# Editing a minibinder against the bS18 alanine N-acetyltransferase

The starting design is a 93-residue minibinder that lays a strand, a helix and a loop against the [ribosomal protein bS18]-alanine N-acetyltransferase of Gammaproteobacteria. All structures and binding outcomes here are computed predictions, not assay results.

Target sequence: MSAALDTWPPRIRPMTQLDLPAVWEIEKNAYDYPWSRGIFVDCLRIPYVCEVIEERGVTLGYAIMSMGGDEAHLLNLCLAAPARGRGLGTRLLEHMMARATREGVGVLYLEVRPTNKTAIALYRRAGFRRIGVRKNYYRADQGREDALVLACSL

Starting design: MRVRLRAQLSDDLSAEVEVEPKGDSYRINVYIREKDGSTHFYTMFLPAEVVRELDVDDEDDVRLVKLLLRGDPMPDKEARAILRLIKEAARQL

Modelled complex:
């Protein structure tokens, strides 16, 4: 009994306004060019599909996805540094893909920095493949960085 | 059917906006062109009802352009001009 409580699994649930301080803190620590807190407010107001993964009340990560017809765009997927290396990125990504499938989406795509090898490996394992490049898409310290465009059939 | 509109945003920036229905949403494509010839492409879905209710004088709606630009900075005057293009393109559909 006590061992099961000590291993309480993380859960994925809809993001709310109350999550925004924790979400924005994770965002600021993860990216050189983070979204503003206001952008997260807008994602909830639209709304997009905004989900958090949490464990015992602690926010471990989040994902944001938009949909249009039979297409969806994964706009952001991020884990707090202490939560990495536990398979939680895969769980969160699969959750978003399942949500898109339930909504009738046939293709999910995203952009990723070519230098983000960890994210690219995650997406490849989930069935994403490269479909294009967007030149000079991301801000960088010296100029801009291209984005790879990856897509997955659902 | 899609609608494409363009405008000069400032001496140094121009934009082209393309809006296309996708289910209950629009796909919104924005091409930003700088004076030096460099271009930047952005794409995002917005629900059609959100687009119809956009108000160029509402600071929260102007901020939606920054979400479209994935957080890239854009002065409010130029962001408002992009919002006008989006709203007008959608109206022509």
């Amino acid at each position: 009994m006590s061992a099961a409580l000590d291993t309480w699994p993380p859960r994925i649930r809809p993001m709310t306004q109350l999550d925004l301080p924790a979400v924005w803190e994770i965002e600021k620590n993860a990216y050189d060019y983070p979204w503003s807190r206001g952008i997260f407010v807008d994602c909830l107001r639209i709304p997009y599909v905004c989900e958090v993964i949490e464990e015992r009340g602690v926010t471990l990560g989040y994902a944001i996805m938009s949909m249009g017809g039979d297409e969806a765009h994964l706009l952001n997927l991020c884990l707090a540094a202490p939560a990495r290396g536990r398979g939680l990125g895969t769980r969160l990504l699969e959750h978003m893909m399942a949500r898109a499938t339930r909504e009738g989406v046939g293709v999910l795509y995203l952009e990723v920095r070519p230098t983000n090898k960890t994210a690219i490996a995650l997406y490849r394992r989930a069935g994403f493949r490269r479909i294009g490049v967007r030149k000079n898409y991301y801000r960088a310290d010296q100029g801009r960085e291209d984005a790879l465009v990856l897509a997955c059939s659902l | 059917m899609r609608v494409r509109l363009r405008a000069q945003l400032s001496d140094d920036l121009s934009a082209e906006v393309e809006v296309e229905p996708k289910g209950d949403s629009y796909r919104i494509n924005v091409y930003i062109r700088e004076k030096d010839g460099s271009t930047h492409f952005y794409t995002m879905f917005l629900p059609a009802e959100v687009v119809r209710e956009l108000d160029v004088d509402d600071e929260d709606d102007v901020r939606l352009v920054k979400l479209l630009l994935r957080g890239d900075p854009m002065p409010d005057k130029e962001a408002r001009a992009i919002l006008r293009l989006i709203k007008e393109a959608a109206r022509q559909l």

The binder's fourth strand sets Phe45 against target strand residues from Ser66 to His73. Its second helix meets the target helix bearing Ile39, Asp42, Arg45 and Ile46, and the following loop reaches target Arg139 and Arg144. Each variant edits the baseline, meaning the best binder design so far.

## 1. Asp60→Leu and Leu64→Glu

In the binder's second helix, Asp60 hydrogen-bonds through its backbone to target Arg45, and Leu64 rests against target Asp42 and Ile46. Do Asp60→Leu and Leu64→Glu leave binding increased, decreased or unchanged?

Predicted binding is decreased. Leu60 holds no steady contact, while Glu64 forms a salt bridge with target Arg45 but sits near Asp42. Charge repulsion and lost packing may outweigh the new bridge.

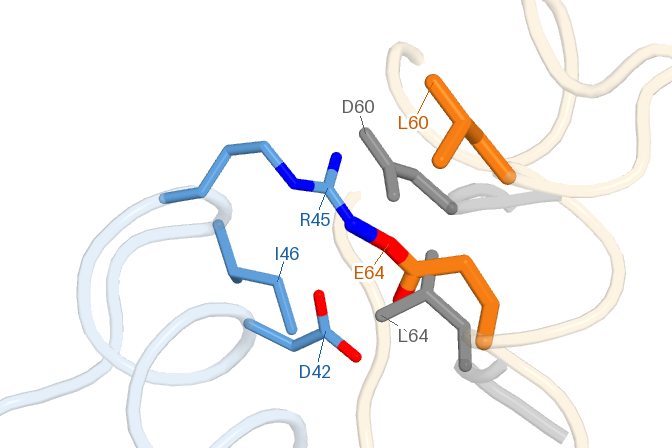
Leu64→Glu and Asp60→Leu, with old side chains in gray, new ones in orange, and target Asp42, Arg45 and Ile46 in blue. Dashes in these pictures mark polar contacts in a single prediction; some don't hold up in repeat predictions, and the text doesn't count them.

## 2. His40→Phe and Phe45→Tyr

On the fourth strand, binder His40 bonds to the backbone of target Asn136 and touches Arg144. Binder Phe45 covers target Ser66, Met67, Gly68, Glu71, Ala72 and His73. Do His40→Phe and Phe45→Tyr make a better, worse or equivalent binder?

A far worse one, by prediction. Phe40 keeps its neighbours but loses the hydrogen bond, and Tyr45 bonds to target Glu71 while leaving Ala72. Neither edit can be blamed alone.

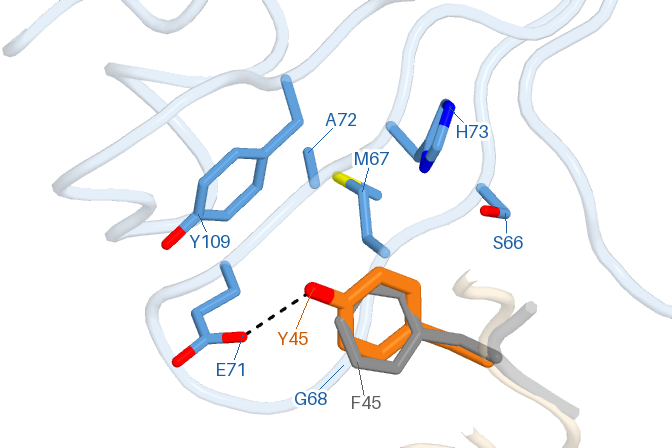
Phe45→Tyr beside target Ser66, Glu71, Ala72 and His73.

## 3. Phe45→Tyr and Arg70→Lys

Binder Phe45 lies on the target strands, while loop residue Arg70 forms a salt bridge with target Glu111 and a hydrogen bond with Tyr137. Should Phe45→Tyr and Arg70→Lys go into affinity maturation?

No; the pair is predicted to undermine binding severely. Tyr45 bonds to target Glu71 and Tyr109, Lys70 merely touches target Tyr137, and binder Met44 leaves target Tyr48. The new bonds apparently fail to offset the other changes.

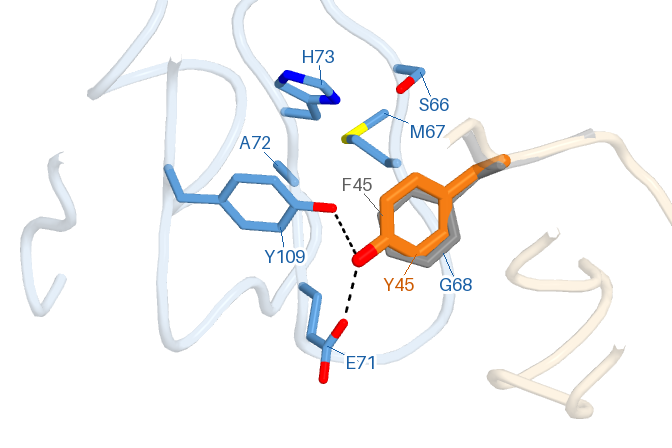
Phe45→Tyr with target Glu71, His73 and Tyr109.

## 4. Gly71→Ala and Asp72→Asn

In the binder's loop, Gly71 grazes target Ile39 and Arg139, and Asp72 forms salt bridges with target Arg139 and Arg144. How does a variant with Gly71→Ala and Asp72→Asn fare against the baseline?

It is predicted to fare far worse, and cannot be placed reliably on the target. Neutralizing the aspartate may cost both bridges, or alanine may restrict the loop's backbone, but there are no dependable contacts to tell.

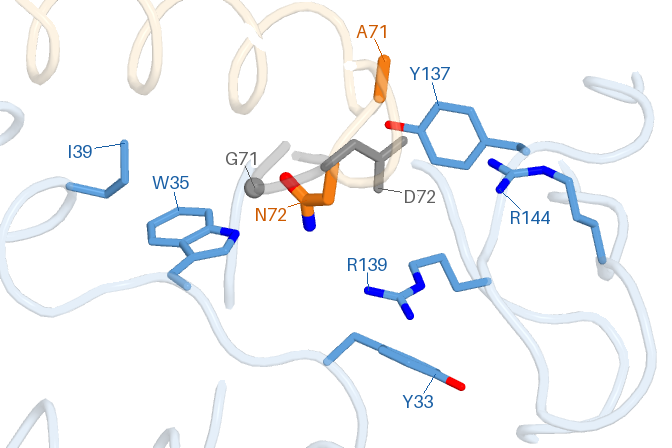
Gly71→Ala and Asp72→Asn near target Ile39, Arg139 and Arg144.

## 5. Met44→Ile and Asp72→Glu

Binder Met44, on the fourth strand, touches target Tyr48, and binder Asp72 pairs with target Arg139 and Arg144. Would dropping Met44→Ile and Asp72→Glu mean missing a better binder?

No; predicted binding declines sharply, and no trustworthy bound arrangement emerges. Glutamate keeps the charge, so its extra length or isoleucine's branching could be responsible.

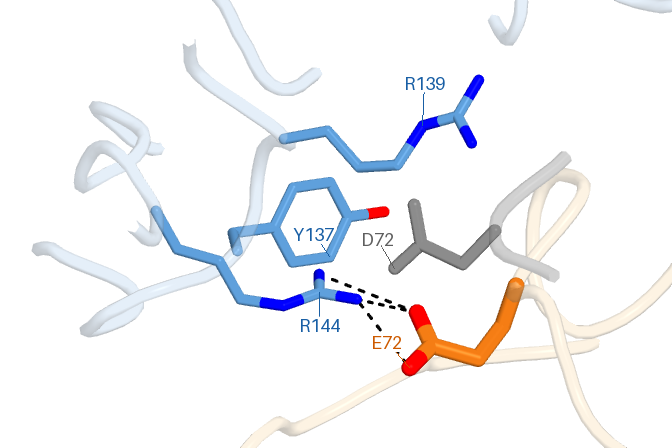
Asp72→Glu beside target Tyr137, Arg139 and Arg144.

## 6. Phe45→Leu

Binder Phe45 spreads its ring across the target strands and bonds through its backbone to target Tyr48. Is binding increased, decreased or unchanged by Phe45→Leu?

Decreased, in the prediction. Leu45 keeps the backbone bond but no longer reaches target Ala72 or His73. This patch probably suits a broad, flat ring better than a smaller branched chain.

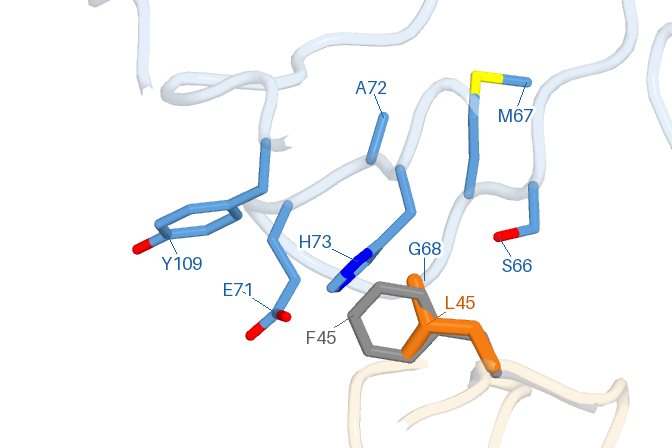
Phe45→Leu with target Ser66, Met67, Ala72 and His73.

## 7. Leu64→Ile

Binder Leu64 meets the target helix at Asp42 and Ile46. Does Leu64→Ile give a better, worse or equivalent binder?

A better predicted binder, which becomes the baseline. Ile64 rests on target Asp42, and binder Val50 now meets target Ile46, although binder His40 loses its bond to target Asn136. Moving the side chain's branch may let the neighbouring nonpolar groups fit more closely.

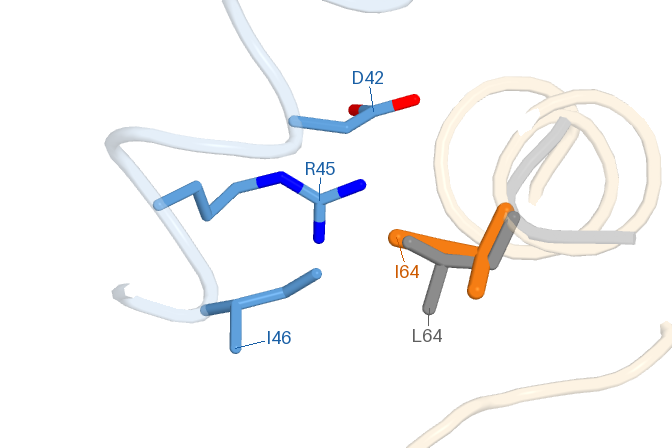
Leu64→Ile beside target Asp42, Arg45 and Ile46.

## 8. Phe41→Val

Binder Phe41, on the fourth strand, lies against target Arg134. Does Phe41→Val belong in an affinity-maturation round?

No; it is expected to weaken binding. Val41 only brushes target Arg134 and Tyr137, and binder Val50 leaves target Ile46. An aromatic face pairs well with arginine, and contacts gained by binder His40 and Tyr42 seem not to replace it.

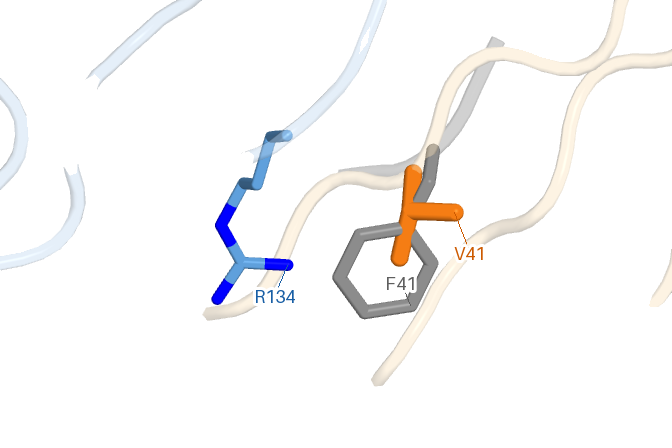
Phe41→Val beside target Arg134.

## 9. His40→Arg and Lys66→Met

Binder His40 now touches and hydrogen-bonds to target Arg144, while Lys66 in the second helix scarcely reaches target Ile39. How does the design fare with His40→Arg and Lys66→Met?

It fares better in the prediction, and both edits join Ile64 in the baseline. Met66 settles on target Ile39, and Arg40 lies along target Asn136 and Arg144 despite the like charge. Binder Tyr42 and Arg70 also gain packing against target Tyr137. Broader packing plausibly explains the gain, though neither edit is tested alone.

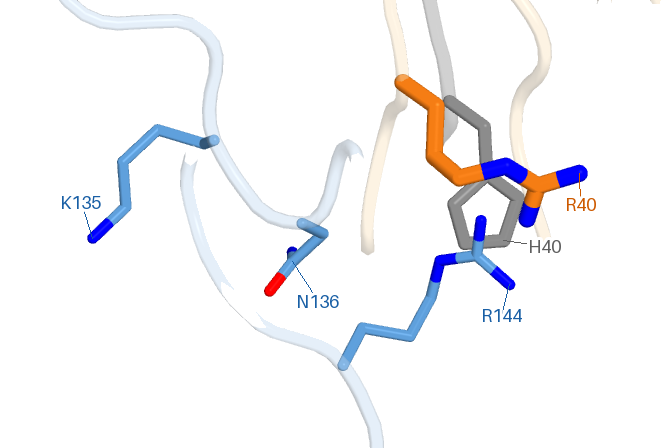
His40→Arg with target Lys135, Asn136 and Arg144.

## 10. Phe45→Pro and Asp72→His

Binder Phe45 covers the target strands, and binder Asp72 bridges target Arg139 and Arg144. Would leaving out Phe45→Pro and Asp72→His mean overlooking a better binder?

No; computed binding declines. Pro45 loses target Glu71 and Ala72, and His72 trades the salt bridges for a hydrogen bond to target Arg144. Binder Lys22 and Ser25 lose contacts too. Both reduced coverage and lost charge may contribute.

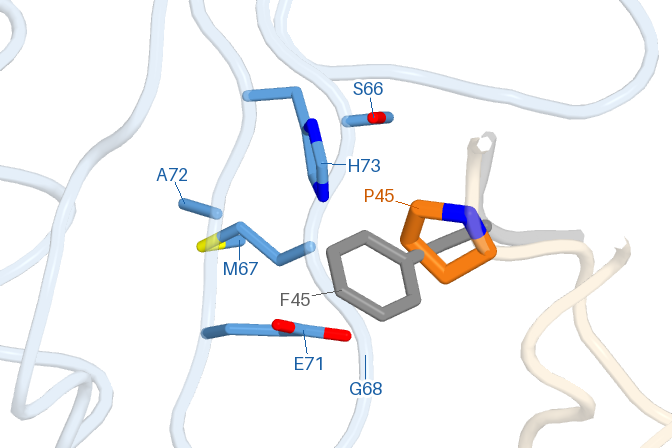
Phe45→Pro near target Ser66, Glu71, Ala72 and His73.

## 11. Phe41→Thr and Asp61→Glu

Binder Phe41 leans on target Arg134, and Asp61 in the second helix forms a salt bridge with target Arg45. Do Phe41→Thr and Asp61→Glu increase binding, decrease it or leave it unchanged?

They decrease modelled binding. Thr41 hardly reaches target Arg134, and Glu61 finds no steady partner. The result echoes Phe41→Val, suggesting that the ring matters, although the lost bridge may add to the cost.

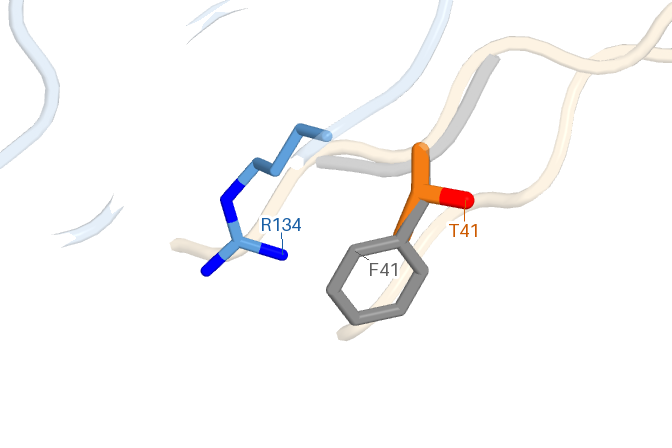
Phe41→Thr beside target Arg134.

## 12. Arg70→Thr

Binder Arg70 pairs with target Glu111, touches and bonds to Tyr137, and makes a backbone bond to Trp35. Is the Arg70→Thr variant better, worse or equivalent?

Equivalent, by prediction, so the baseline stands. Thr70 keeps the backbone bond and the packing against target Tyr137, while binder Thr43, Met44 and Phe45 gain contacts. The salt bridge seems dispensable, or those gains compensate.

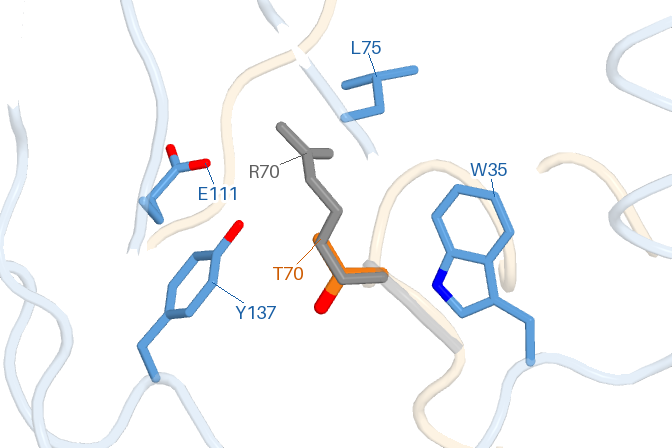
Arg70→Thr among target Trp35, Leu75, Glu111 and Tyr137.

## 13. Ile64→Val

In the current baseline, binder Ile64 touches both Asp42 and Ile46 of the target. Should Ile64→Val go forward for affinity maturation?

It is optional; predicted binding is about the same, and Ile64 stays. Val64 touches only target Asp42, so a smaller nonpolar chain with the same branching appears sufficient.

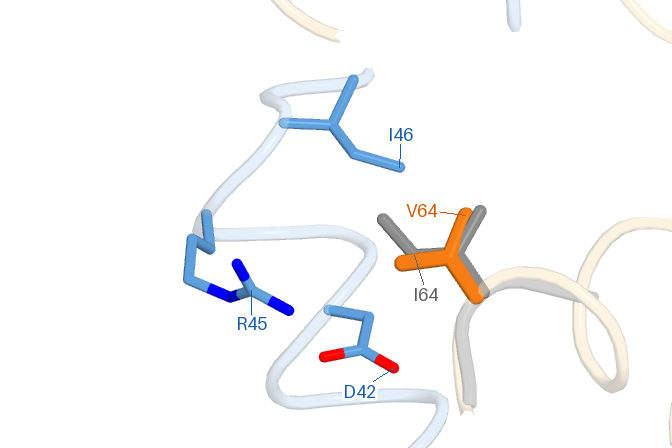
Ile64→Val with target Asp42, Arg45 and Ile46.

## 14. Met44→Gln

Binder Met44 sits against target Tyr48. How does Met44→Gln fare compared with the baseline?

About equally in the prediction, and it is not carried forward. Gln44 retains target Tyr48, touches Leu75 and bonds to Ser66. Binder Ile64, Met66 and Leu67 lose some packing, which may cancel those gains.

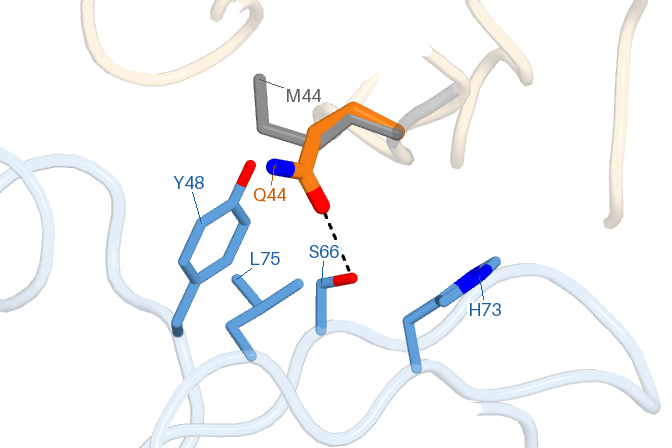
Met44→Gln among target Tyr48, Ser66, His73 and Leu75.

## 15. Asp60→Ala

Binder Asp60 makes a backbone hydrogen bond to target Arg45. Would setting Asp60→Ala aside mean missing a better binder?

No; it is predicted to bind about the same, and the baseline holds. Ala60 makes the same bond, which presumably needs no help from the acidic side chain.

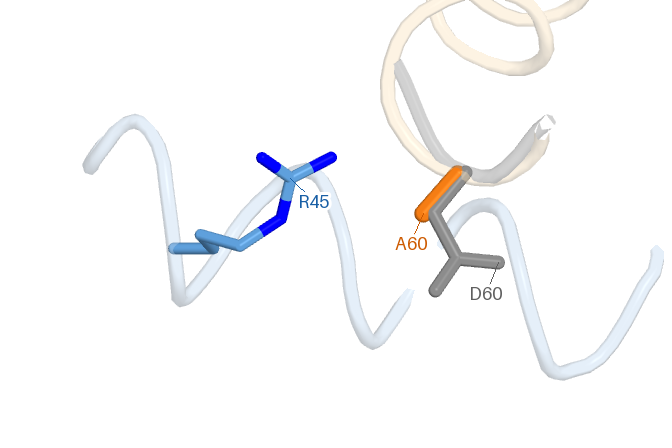
Asp60→Ala beside target Arg45.

## 16. Ile64→Glu

Binder Ile64 offers a nonpolar surface to target Asp42 and Ile46. With Ile64→Glu, is binding increased, decreased or unchanged?

Computed binding is decreased. Glu64 bridges to target Arg45 but presses against the negatively charged Asp42, and binder Tyr42, Val50 and Asp60 lose contacts. Repulsion and lost packing are the likely costs, which suggests that glutamate also hurts the first variant.

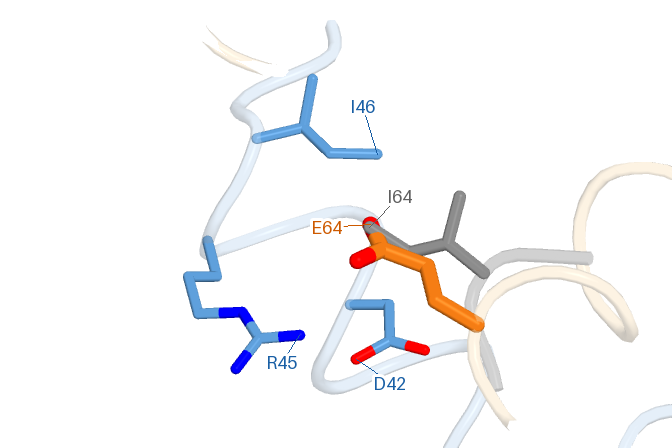
Ile64→Glu near target Asp42, Arg45 and Ile46.

## 17. Lys22→Gln and Phe45→Tyr

Binder Lys22, on the second strand, touches target Gly68, shares a backbone bond with Gly69 and pairs with Glu71, which binder Phe45 also touches. Do Lys22→Gln and Phe45→Tyr yield a better, worse or equivalent binder?

An equivalent one, as modelled, and neither edit is kept. Gln22 exchanges the salt bridge for hydrogen bonds to target Gly68 and Asp70. Tyr45 bonds to target Glu71 and this time retains Ala72. Tyrosine's effect may therefore depend on its surroundings, or its earlier partner edits may account for those losses.

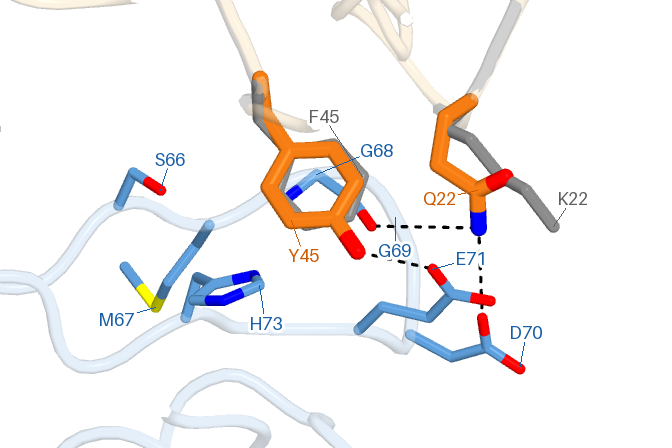
Lys22→Gln and Phe45→Tyr with target Gly68, Gly69, Asp70 and Glu71.

## 18. Asp60→Met

Binder Asp60 reaches target Arg45 by a backbone hydrogen bond. Should Asp60→Met enter affinity maturation?

It is optional; predicted binding seems unaffected, and Asp60 stays. Met60 preserves the bond, as alanine does, so side-chain size probably matters little here.

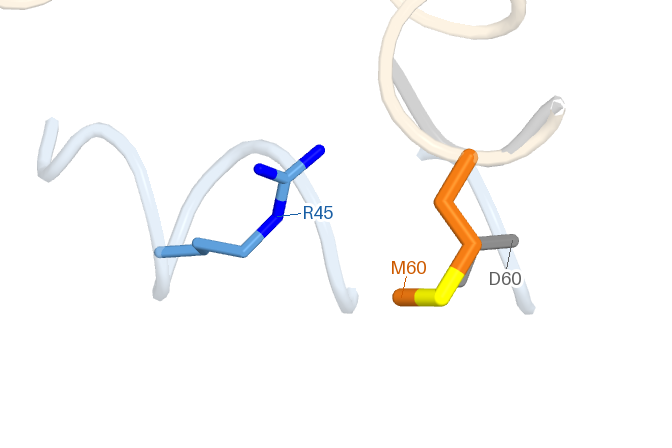
Asp60→Met beside target Arg45.

## What does this target want from a binder?

The best design carries His40→Arg, Leu64→Ile and Lys66→Met. It is predicted to bind far better than the start, with a confidently modelled interface.

Final design: MRVRLRAQLSDDLSAEVEVEPKGDSYRINVYIREKDGSTRFYTMFLPAEVVRELDVDDEDDVRIVMLLLRGDPMPDKEARAILRLIKEAARQL

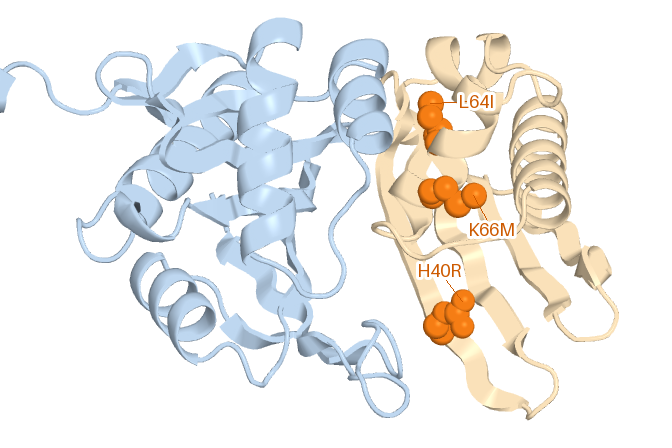
The final complex, with the target in pale blue, the binder in pale orange and the side chains that differ from the start as orange spheres.

On the binder's fourth strand, the predictions favor aromatic rings: Phe41 against target Arg134, and Phe45 across the target strands. Every variant with a smaller residue at either position loses ground, and Tyr45 at best breaks even.

On the second helix, they favor a nonpolar residue branched near the backbone at position 64, either isoleucine or valine. Glutamate there, beside target Asp42, is best avoided even though it gains a salt bridge. Binder Met66 on target Ile39 and binder Arg40 along target Asn136 and Arg144 are favored as a pair.

In the binder's loop, the predictions support keeping Gly71 and the short, acidic Asp72 near target Arg139 and Arg144, although neither is edited alone. Binder positions 44, 60 and 70 allow more freedom, accepting glutamine at 44, alanine or methionine at 60, and threonine at 70 with little predicted change.